# Substitutions in a minibinder against RfaH

The target is the transcription antitermination protein RfaH from Alphaproteobacteria, possibly a single domain of it: MTPSGQQWYVVQTHPHAEGKAVVHLRRQGFEVYLPRYAKRRRHARRVEVMASPLFPRYLFVAIDLIHQRWRVIRSTVGVANLVCSGDEPAPIAGDVISRLKRREDSKGCVQLDLAPRFSAGDVVRVVDGAFSDCLGLFESMNDDERVLVLLDLLGRKVRVTMSMDTIEAA

The starting design is a 72-residue minibinder: MSEKEKASKRLDELLDQAIALLAKASPETQAKITEFMLKILFARSDPNVKKYLKPLEERVAELEKKVKEENQ

Co-folded model of the target and the binder:
């Protein structure tokens, strides 16, 4: 009665080598998980969403320590170390990996904030669109993706509905 | 619910709190949050999971305070 012997382990990568390590570990036959989140950044007059590692310099690998040649992981391109306790790889709870995967949105990114990002009266800055660089006051969420913001345009207060992705905390 | 299950559920809540802090944290503080999240992952696999709750709850409170200070 031997259940599947795979457990999840932690790999430390070289800086900025997470994607490279994923490719090479998969080529060696390992199942790999690199959790990412949607990181907002300004590019020209647009908000770009880039997938960034949730754990910079870390990724997770499923290993059957009995049946796989796991010691090659340390010499894999992009890999700095396999996290161990003494001489043995230190496992993590697999249901936490499943929990992270369930937190992923339809684009495969782990959702950072399942609660409101802003409260009424918060000062926000518009980062994209016709009102780029304007300051305003967050008033409310209209839905999951849209927000109501009070802007000061040439001395007039104007309520504008815009994408949550086009504002940031000032 | 068993004591182990309660402790594991609480650790999962702490992980969710830490993930939410990343959006607001500086790069330096994000590294500390990442280290904290890894400690939760290892604590979840420990048979004596309840032992880790108080230190980890105190640590997340420290990280929340630091993030708030950075944003003022």
């Amino acid at each position: 009665m031997t259940p599947s012997g795979q457990q999840w382990y932690v790999v430390q990568t070289h800086p900025h080598a997470e994607g490279k390590a994923v490719v090479h570990l998969r080529r060696q036959g390992f199942e790999v998980y690199l959790p990412r989140y949607a990181k907002r950044r300004r590019h020209a007059r647009r908000v770009e969403v880039m997938a960034s590692p949730l754990f910079p310099r870390y990724l997770f690998v499923a290993i059957d320590l009995i049946h796989q040649r796991w010691r090659v992981i340390r010499s894999t391109v992009g890999v700095a170390n396999l996290v161990c306790s003494g001489d043995e790889p230190a496992p993590i709870a697999g249901d936490v990996i499943s929990r992270l995967k369930r937190r992923e949105d339809s684009k495969g990114c782990v959702q950072l904030d399942l609660a409101p990002r802003f409260s009424a009266g918060d000062v926000v800055r518009v980062v994209d669109g016709a009102f780029s660089d304007c300051l305003g006051l967050f008033e409310s969420m209209n839905d999951d993706e849209r927000v109501l913001v009070l802007l000061d345009l040439l001395g007039r207060k104007v309520r504008v509905t815009m994408s949550m992705d086009t504002i940031e905390a000032a | 619910m068993s004591e182990k299950e309660k402790a594991s559920k609480r650790l999962d809540e702490l992980l969710d709190q830490a993930i939410a802090l990343l959006a607001k944290a500086s790069p330096e503080t994000q590294a500390k949050i990442t280290e904290f999240m890894l400690k939760i992952l290892f604590a979840r696999s420990d048979p004596n999971v309840k032992k880790y709750l108080k230190p980890l709850e105190e640590r997340v409170a420290e990280l929340e305070k630091k993030v708030k200070e950075e944003n003022q």

The site centres on a hydrophobic surface that includes target Val10, Phe55, Tyr58, Phe60 and Ile92, which binder helix 2 covers. Binder helix 1 meets target Arg99, Arg103 and Leu112.

All structures and outcomes here are computed predictions, and real binding may differ. Each trial alters the reference, meaning the best binder so far, initially the starting design.

## Trial 1: proline in place of Met1, phenylalanine in place of Leu38

Benchmarked against the reference, this variant ranks far lower for predicted binding and cannot be placed reliably. Binder Met1 has no lasting target contact, while Leu38 in helix 2 rests against target Phe55 and Tyr58. Phenylalanine could suit those aromatic neighbours, and the contacts do not explain the loss.

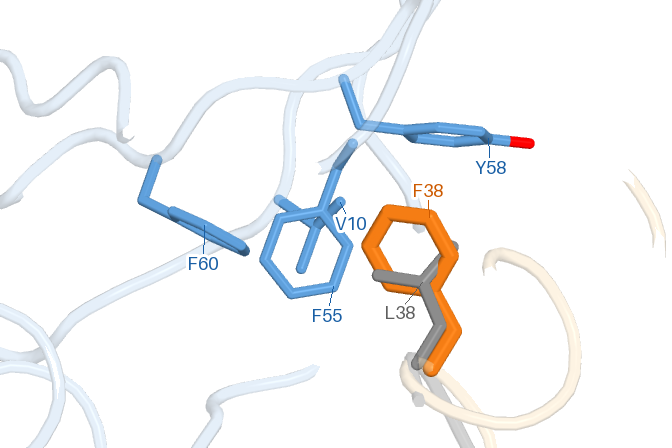
Phenylalanine in place of Leu38, overlaid on the reference pose near target Phe55 and Tyr58, with the old side chain gray, the new orange and target residues blue. Each close-up shows one of several predicted models, with close polar atoms joined by dashes; only those that persist from model to model count as bonds in the text.

## Trial 2: methionine in place of Thr34, glutamine in place of Met37

Given these substitutions, the model expects greatly diminished binding, with no dependable placement. In the reference, both helix 2 residues touch target Phe55, and Thr34 also meets target Pro56. Polar glutamine may cover an aromatic ring less well than methionine, though its effect is not isolated.

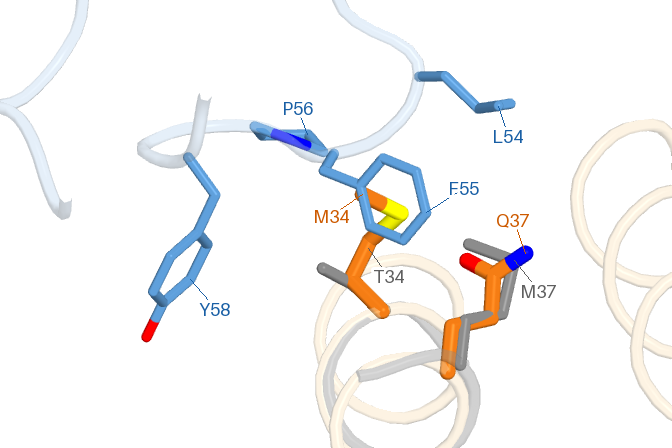
Methionine in place of Thr34 and glutamine in place of Met37, overlaid on the reference pose near target Phe55 and Pro56.

## Trial 3: valine in place of Leu15, glycine in place of Ala23

Should this pair be adopted, the target is predicted to be held far more weakly, in an uncertain position. In helix 1, Leu15 only grazes target Val96 and Leu100, and Ala23 lies against target Leu112. Glycine removes that methyl group, and both new residues favor helices less, which may contribute.

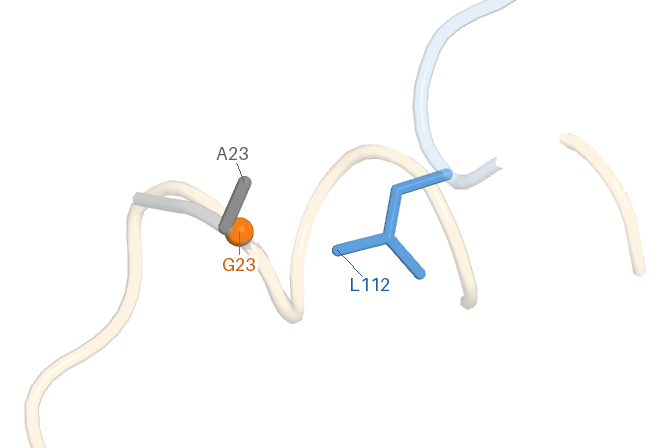
Glycine in place of Ala23, overlaid on the reference pose beside target Leu112.

## Trial 4: leucine in place of Ile19, histidine in place of Phe42

Here the predicted binding is far worse, and no trustworthy complex emerges. Binder Ile19 normally touches target Arg103 and Leu112, while Phe42 sits among target Val10, Val83, Ala90 and Ile92. Those nonpolar side chains offer histidine no hydrogen-bond partners, making it the likelier cause.

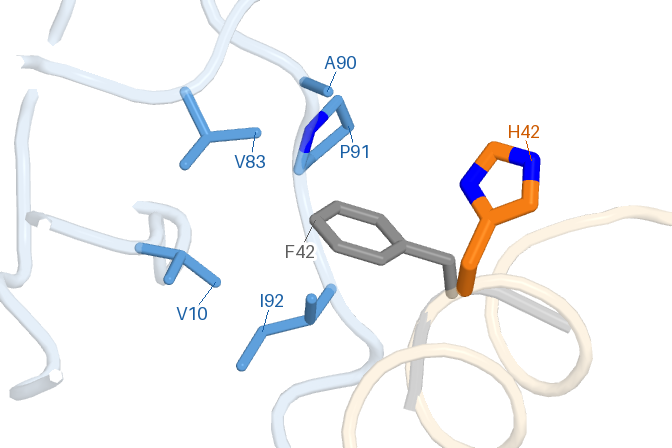
Histidine in place of Phe42, overlaid on the reference pose among target Val10, Val83, Ala90 and Ile92.

## Trial 5: tyrosine in place of Leu15, glutamate in place of Asp16

Compared with the reference, this variant ranks far lower for predicted binding, and its placement is unresolved. Binder Asp16 forms salt bridges with target Arg99 and Arg103. Glutamate keeps the charge but may overreach, or tyrosine may be too bulky where Leu15 brushes the target.

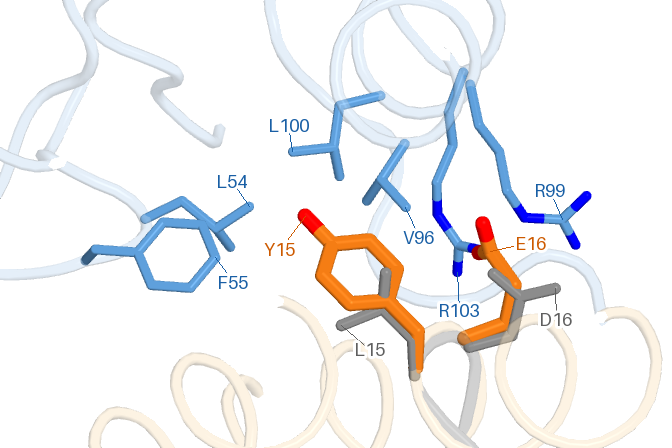
Tyrosine in place of Leu15 and glutamate in place of Asp16, overlaid on the reference pose near target Val96, Arg99 and Arg103.

## Trial 6: leucine in place of Asp16, proline in place of Ala20

With these substitutions, the model expects much poorer binding and finds no convincing arrangement. Leucine cannot replace Asp16's salt bridges. Binder Ala20 makes a backbone hydrogen bond with target Leu112, and proline, which lacks an amide hydrogen, could distort helix 1 there.

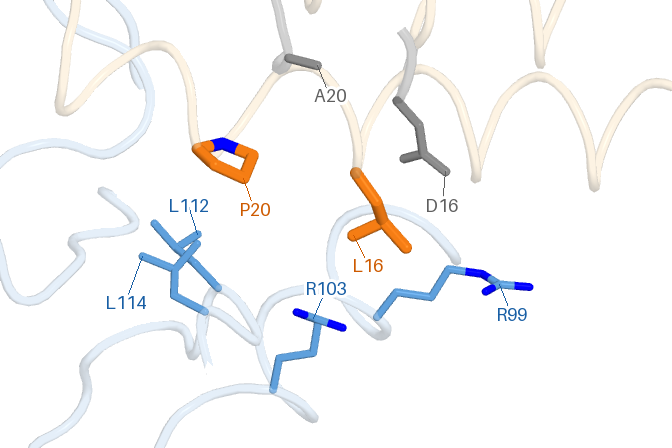
Leucine in place of Asp16 and proline in place of Ala20, with target Arg99, Arg103 and Leu112.

## Trial 7: valine in place of Leu15, tryptophan in place of Phe42

If these changes are made, the predicted hold on the target is far weaker. The binder sits differently: Val15 meets target Tyr58, and Trp42 lies against target Pro116, away from Phe42's pocket. Tryptophan may be too large for that pocket, although Val15 could also be responsible.

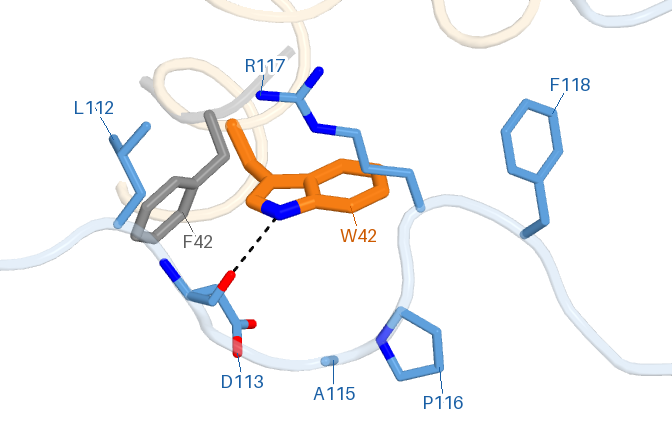
Tryptophan in place of Phe42 near target Pro116, with the old binder overlaid on the new pose.

## Trial 8: leucine in place of Ile19, methionine in place of Leu41

This variant is predicted to bind far worse and has no reliable position. In the reference, Ile19 meets target Arg103 and Leu112, and Leu41 in helix 2 nestles among target Phe55, Phe60, Ile92 and Val96. Both substitutions stay hydrophobic, so the contacts offer no clear explanation.

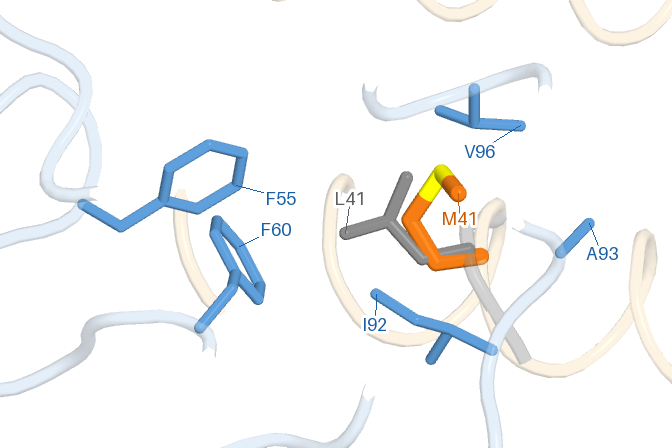
Methionine in place of Leu41, overlaid on the reference pose among target Phe55, Phe60, Ile92 and Val96.

## Trial 9: arginine in place of Thr34, methionine in place of Leu41

Benchmarked against the reference, this variant ranks higher for predicted binding and becomes the new reference. Binder Arg34 keeps threonine's contacts with target Phe55 and Pro56 and adds a hydrogen bond to the backbone of target Leu54. Binder Met41 keeps leucine's neighbours, and Asp12 gains a salt bridge with target Arg99.

Arginine's long stem and polar tip plausibly suit a ring beside exposed backbone, but neither substitution is tested alone.

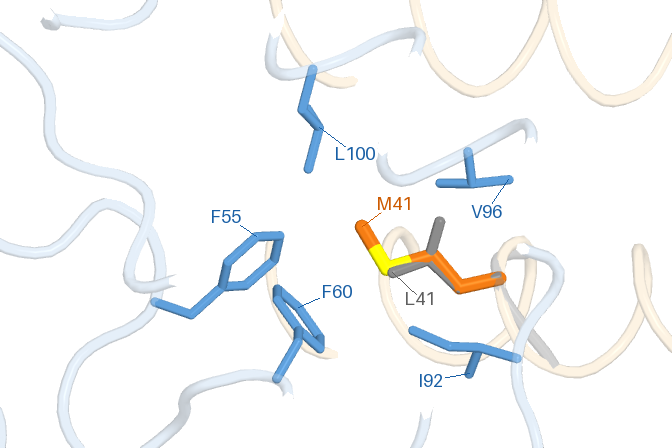
Methionine in place of Leu41 among target Phe55, Phe60, Ile92 and Val96, with the old binder overlaid on the new pose.

## Trial 10: leucine in place of Ile19, phenylalanine in place of Leu38

Given this pair, the model expects improved binding, and both are carried forward with Arg34 and Met41. Binder Leu19 retains target Arg103 and Leu112 and adds Leu54. Binder Phe38 retains target Phe55, Tyr58 and Phe60 and reaches Val10, suggesting that it fills the aromatic patch more fully. Binder Ala20 regains its backbone bond to target Leu112.

Both substitutions appeared earlier in poorly ranked variants, so their effects seem to depend on the surrounding sequence.

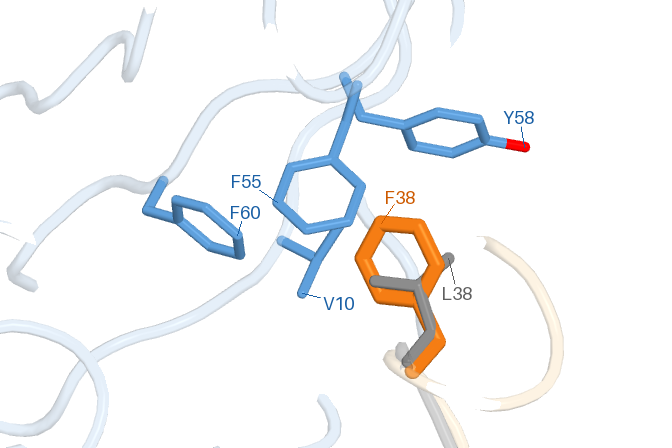
Phenylalanine in place of Leu38 among target Val10, Phe55, Tyr58 and Phe60, with the old binder overlaid on the new pose.

## Trial 11: isoleucine in place of Leu19, valine in place of Phe42

Should these be adopted, the target is expected to be held far more weakly. Binder Ile19 loses target Leu54, and Val42 makes no lasting contact where phenylalanine touched target Val10, Ala90 and Ile92. Binder Ser45 trades side-on contact with target Ala93 for a backbone hydrogen bond. The vacated pocket is probably the larger cost.

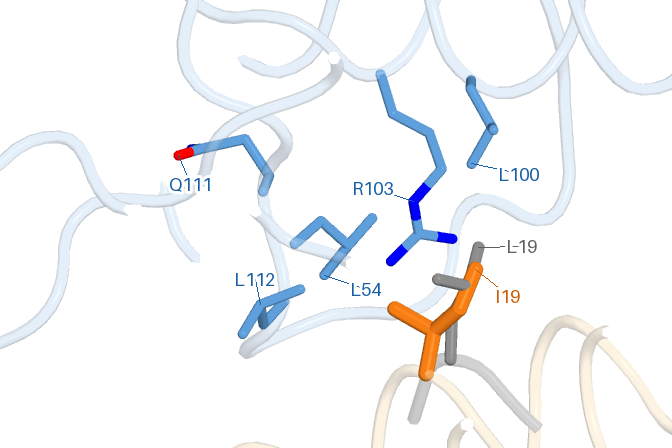
Isoleucine in place of Leu19, with target Leu54, Arg103 and Leu112.

## Trial 12: lysine in place of Ala20, glutamine in place of Asn71

This variant is predicted to bind about as well as the reference, which stays unchanged. Binder Lys20 preserves the backbone bond to target Leu112 and touches target Asp113, without forming a salt bridge. Position 71, in helix 3, has no lasting target contact with either residue.

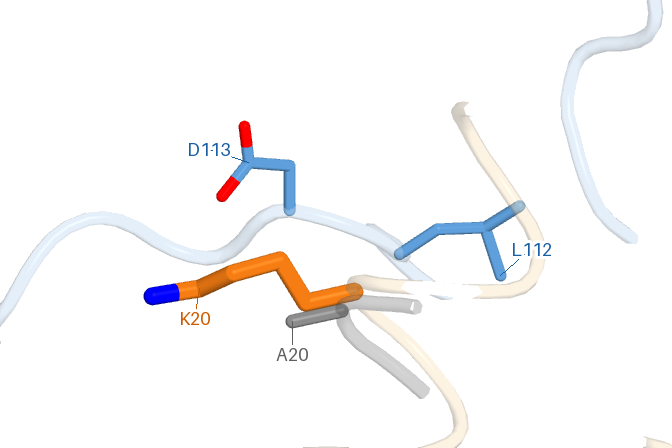
Lysine in place of Ala20 beside target Leu112 and Asp113.

## Trial 13: leucine in place of Ala20, tyrosine in place of Phe38

Set against the reference, this variant ranks lower for predicted binding. Binder Leu20 touches target Asp113, but the backbone bond to target Leu112 disappears. Binder Tyr38 keeps phenylalanine's neighbours while bringing a hydroxyl into largely nonpolar surroundings. Either change could account for the decline.

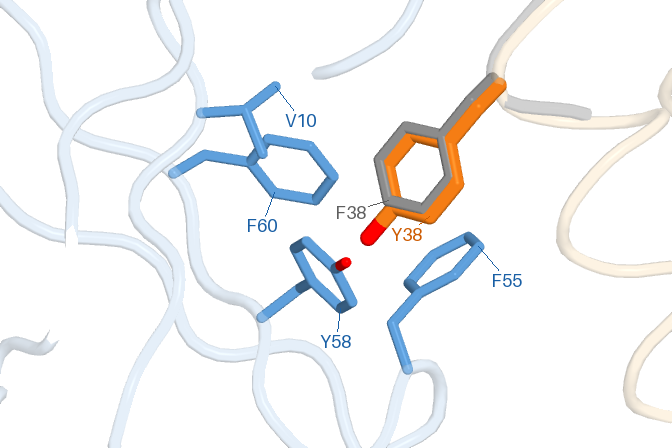
Tyrosine in place of Phe38 among target Val10, Phe55, Tyr58 and Phe60.

## Trial 14: tryptophan in place of Asp16, methionine in place of Leu19

With this pair, the model expects diminished binding. Binder Trp16 lies against target Arg99, Leu100 and Arg103 but forfeits the salt bridges, and Met19 exchanges target Leu54 for Leu100. Nearby, binder Leu15 settles against target Val96, while Asp12 loses its packing against target Arg99. The added nonpolar contact apparently does not compensate for the losses.

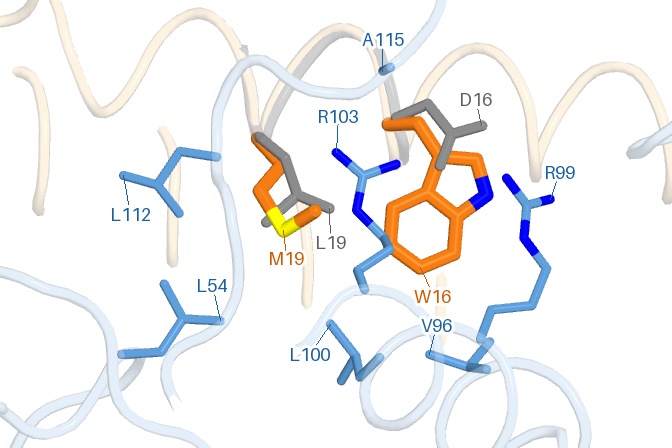
Tryptophan in place of Asp16 and methionine in place of Leu19 near target Arg99, Leu100 and Arg103, with the old binder overlaid on the new pose.

## Trial 15: lysine in place of Leu15, tyrosine in place of Phe38

If these are adopted, the predicted hold is far weaker and the binder's position uncertain. Binder Leu15 skims target Val96 and Arg99, so lysine could bring like charges together. Tyrosine again adds a hydroxyl where Phe38 meets the aromatic patch. The milder decline with Tyr38 in trial 13 suggests that Lys15 contributes.

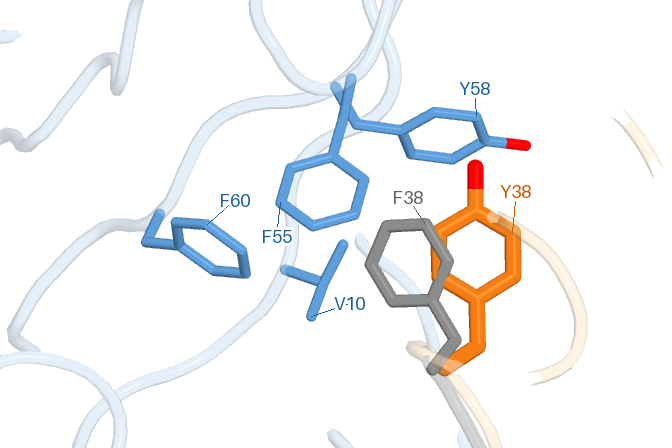
Tyrosine in place of Phe38, overlaid on the reference pose among target Val10, Phe55, Tyr58 and Phe60.

## The final design

The best design comes from trial 10 and carries Leu19, Arg34, Phe38 and Met41. It ranks far above the start for predicted binding, with a confidently modelled interface.

Its sequence is: MSEKEKASKRLDELLDQALALLAKASPETQAKIREFMFKIMFARSDPNVKKYLKPLEERVAELEKKVKEENQ

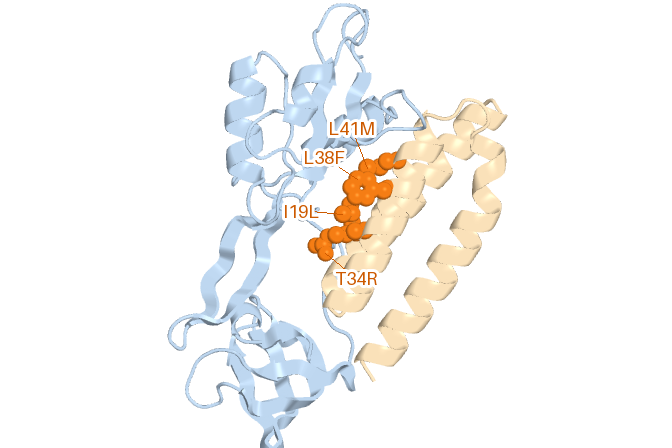
The final complex, with the target pale blue, the binder pale orange and side chains that differ from the start as orange spheres.

## What this target wants

On binder helix 2, the predictions favor a hydrophobic face: Met37, Phe38 and Met41 around target Phe55, and Phe42 against target Val10, Ala90 and Ile92. Polar contacts border it, with binder Arg34 bonding to the backbone of target Leu54, Arg44 pairing with target Asp95, and Ser45 bonding to the backbone of target Pro91.

On helix 1, they favor aspartates at 12 and 16 facing the target's arginines, leucine at 19 reaching target Leu54, and Ala23 against target Leu112. Position 20 accepts alanine or lysine, both of which keep the backbone bond.

Every variant replacing binder Leu15, Asp16 or Phe42 ranks lower, as do those with Leu20, Pro20, Gly23, Gln37 or Tyr38. These changes are best avoided, provisionally, since every trial pairs its substitutions and the same residue can fare differently in another combination.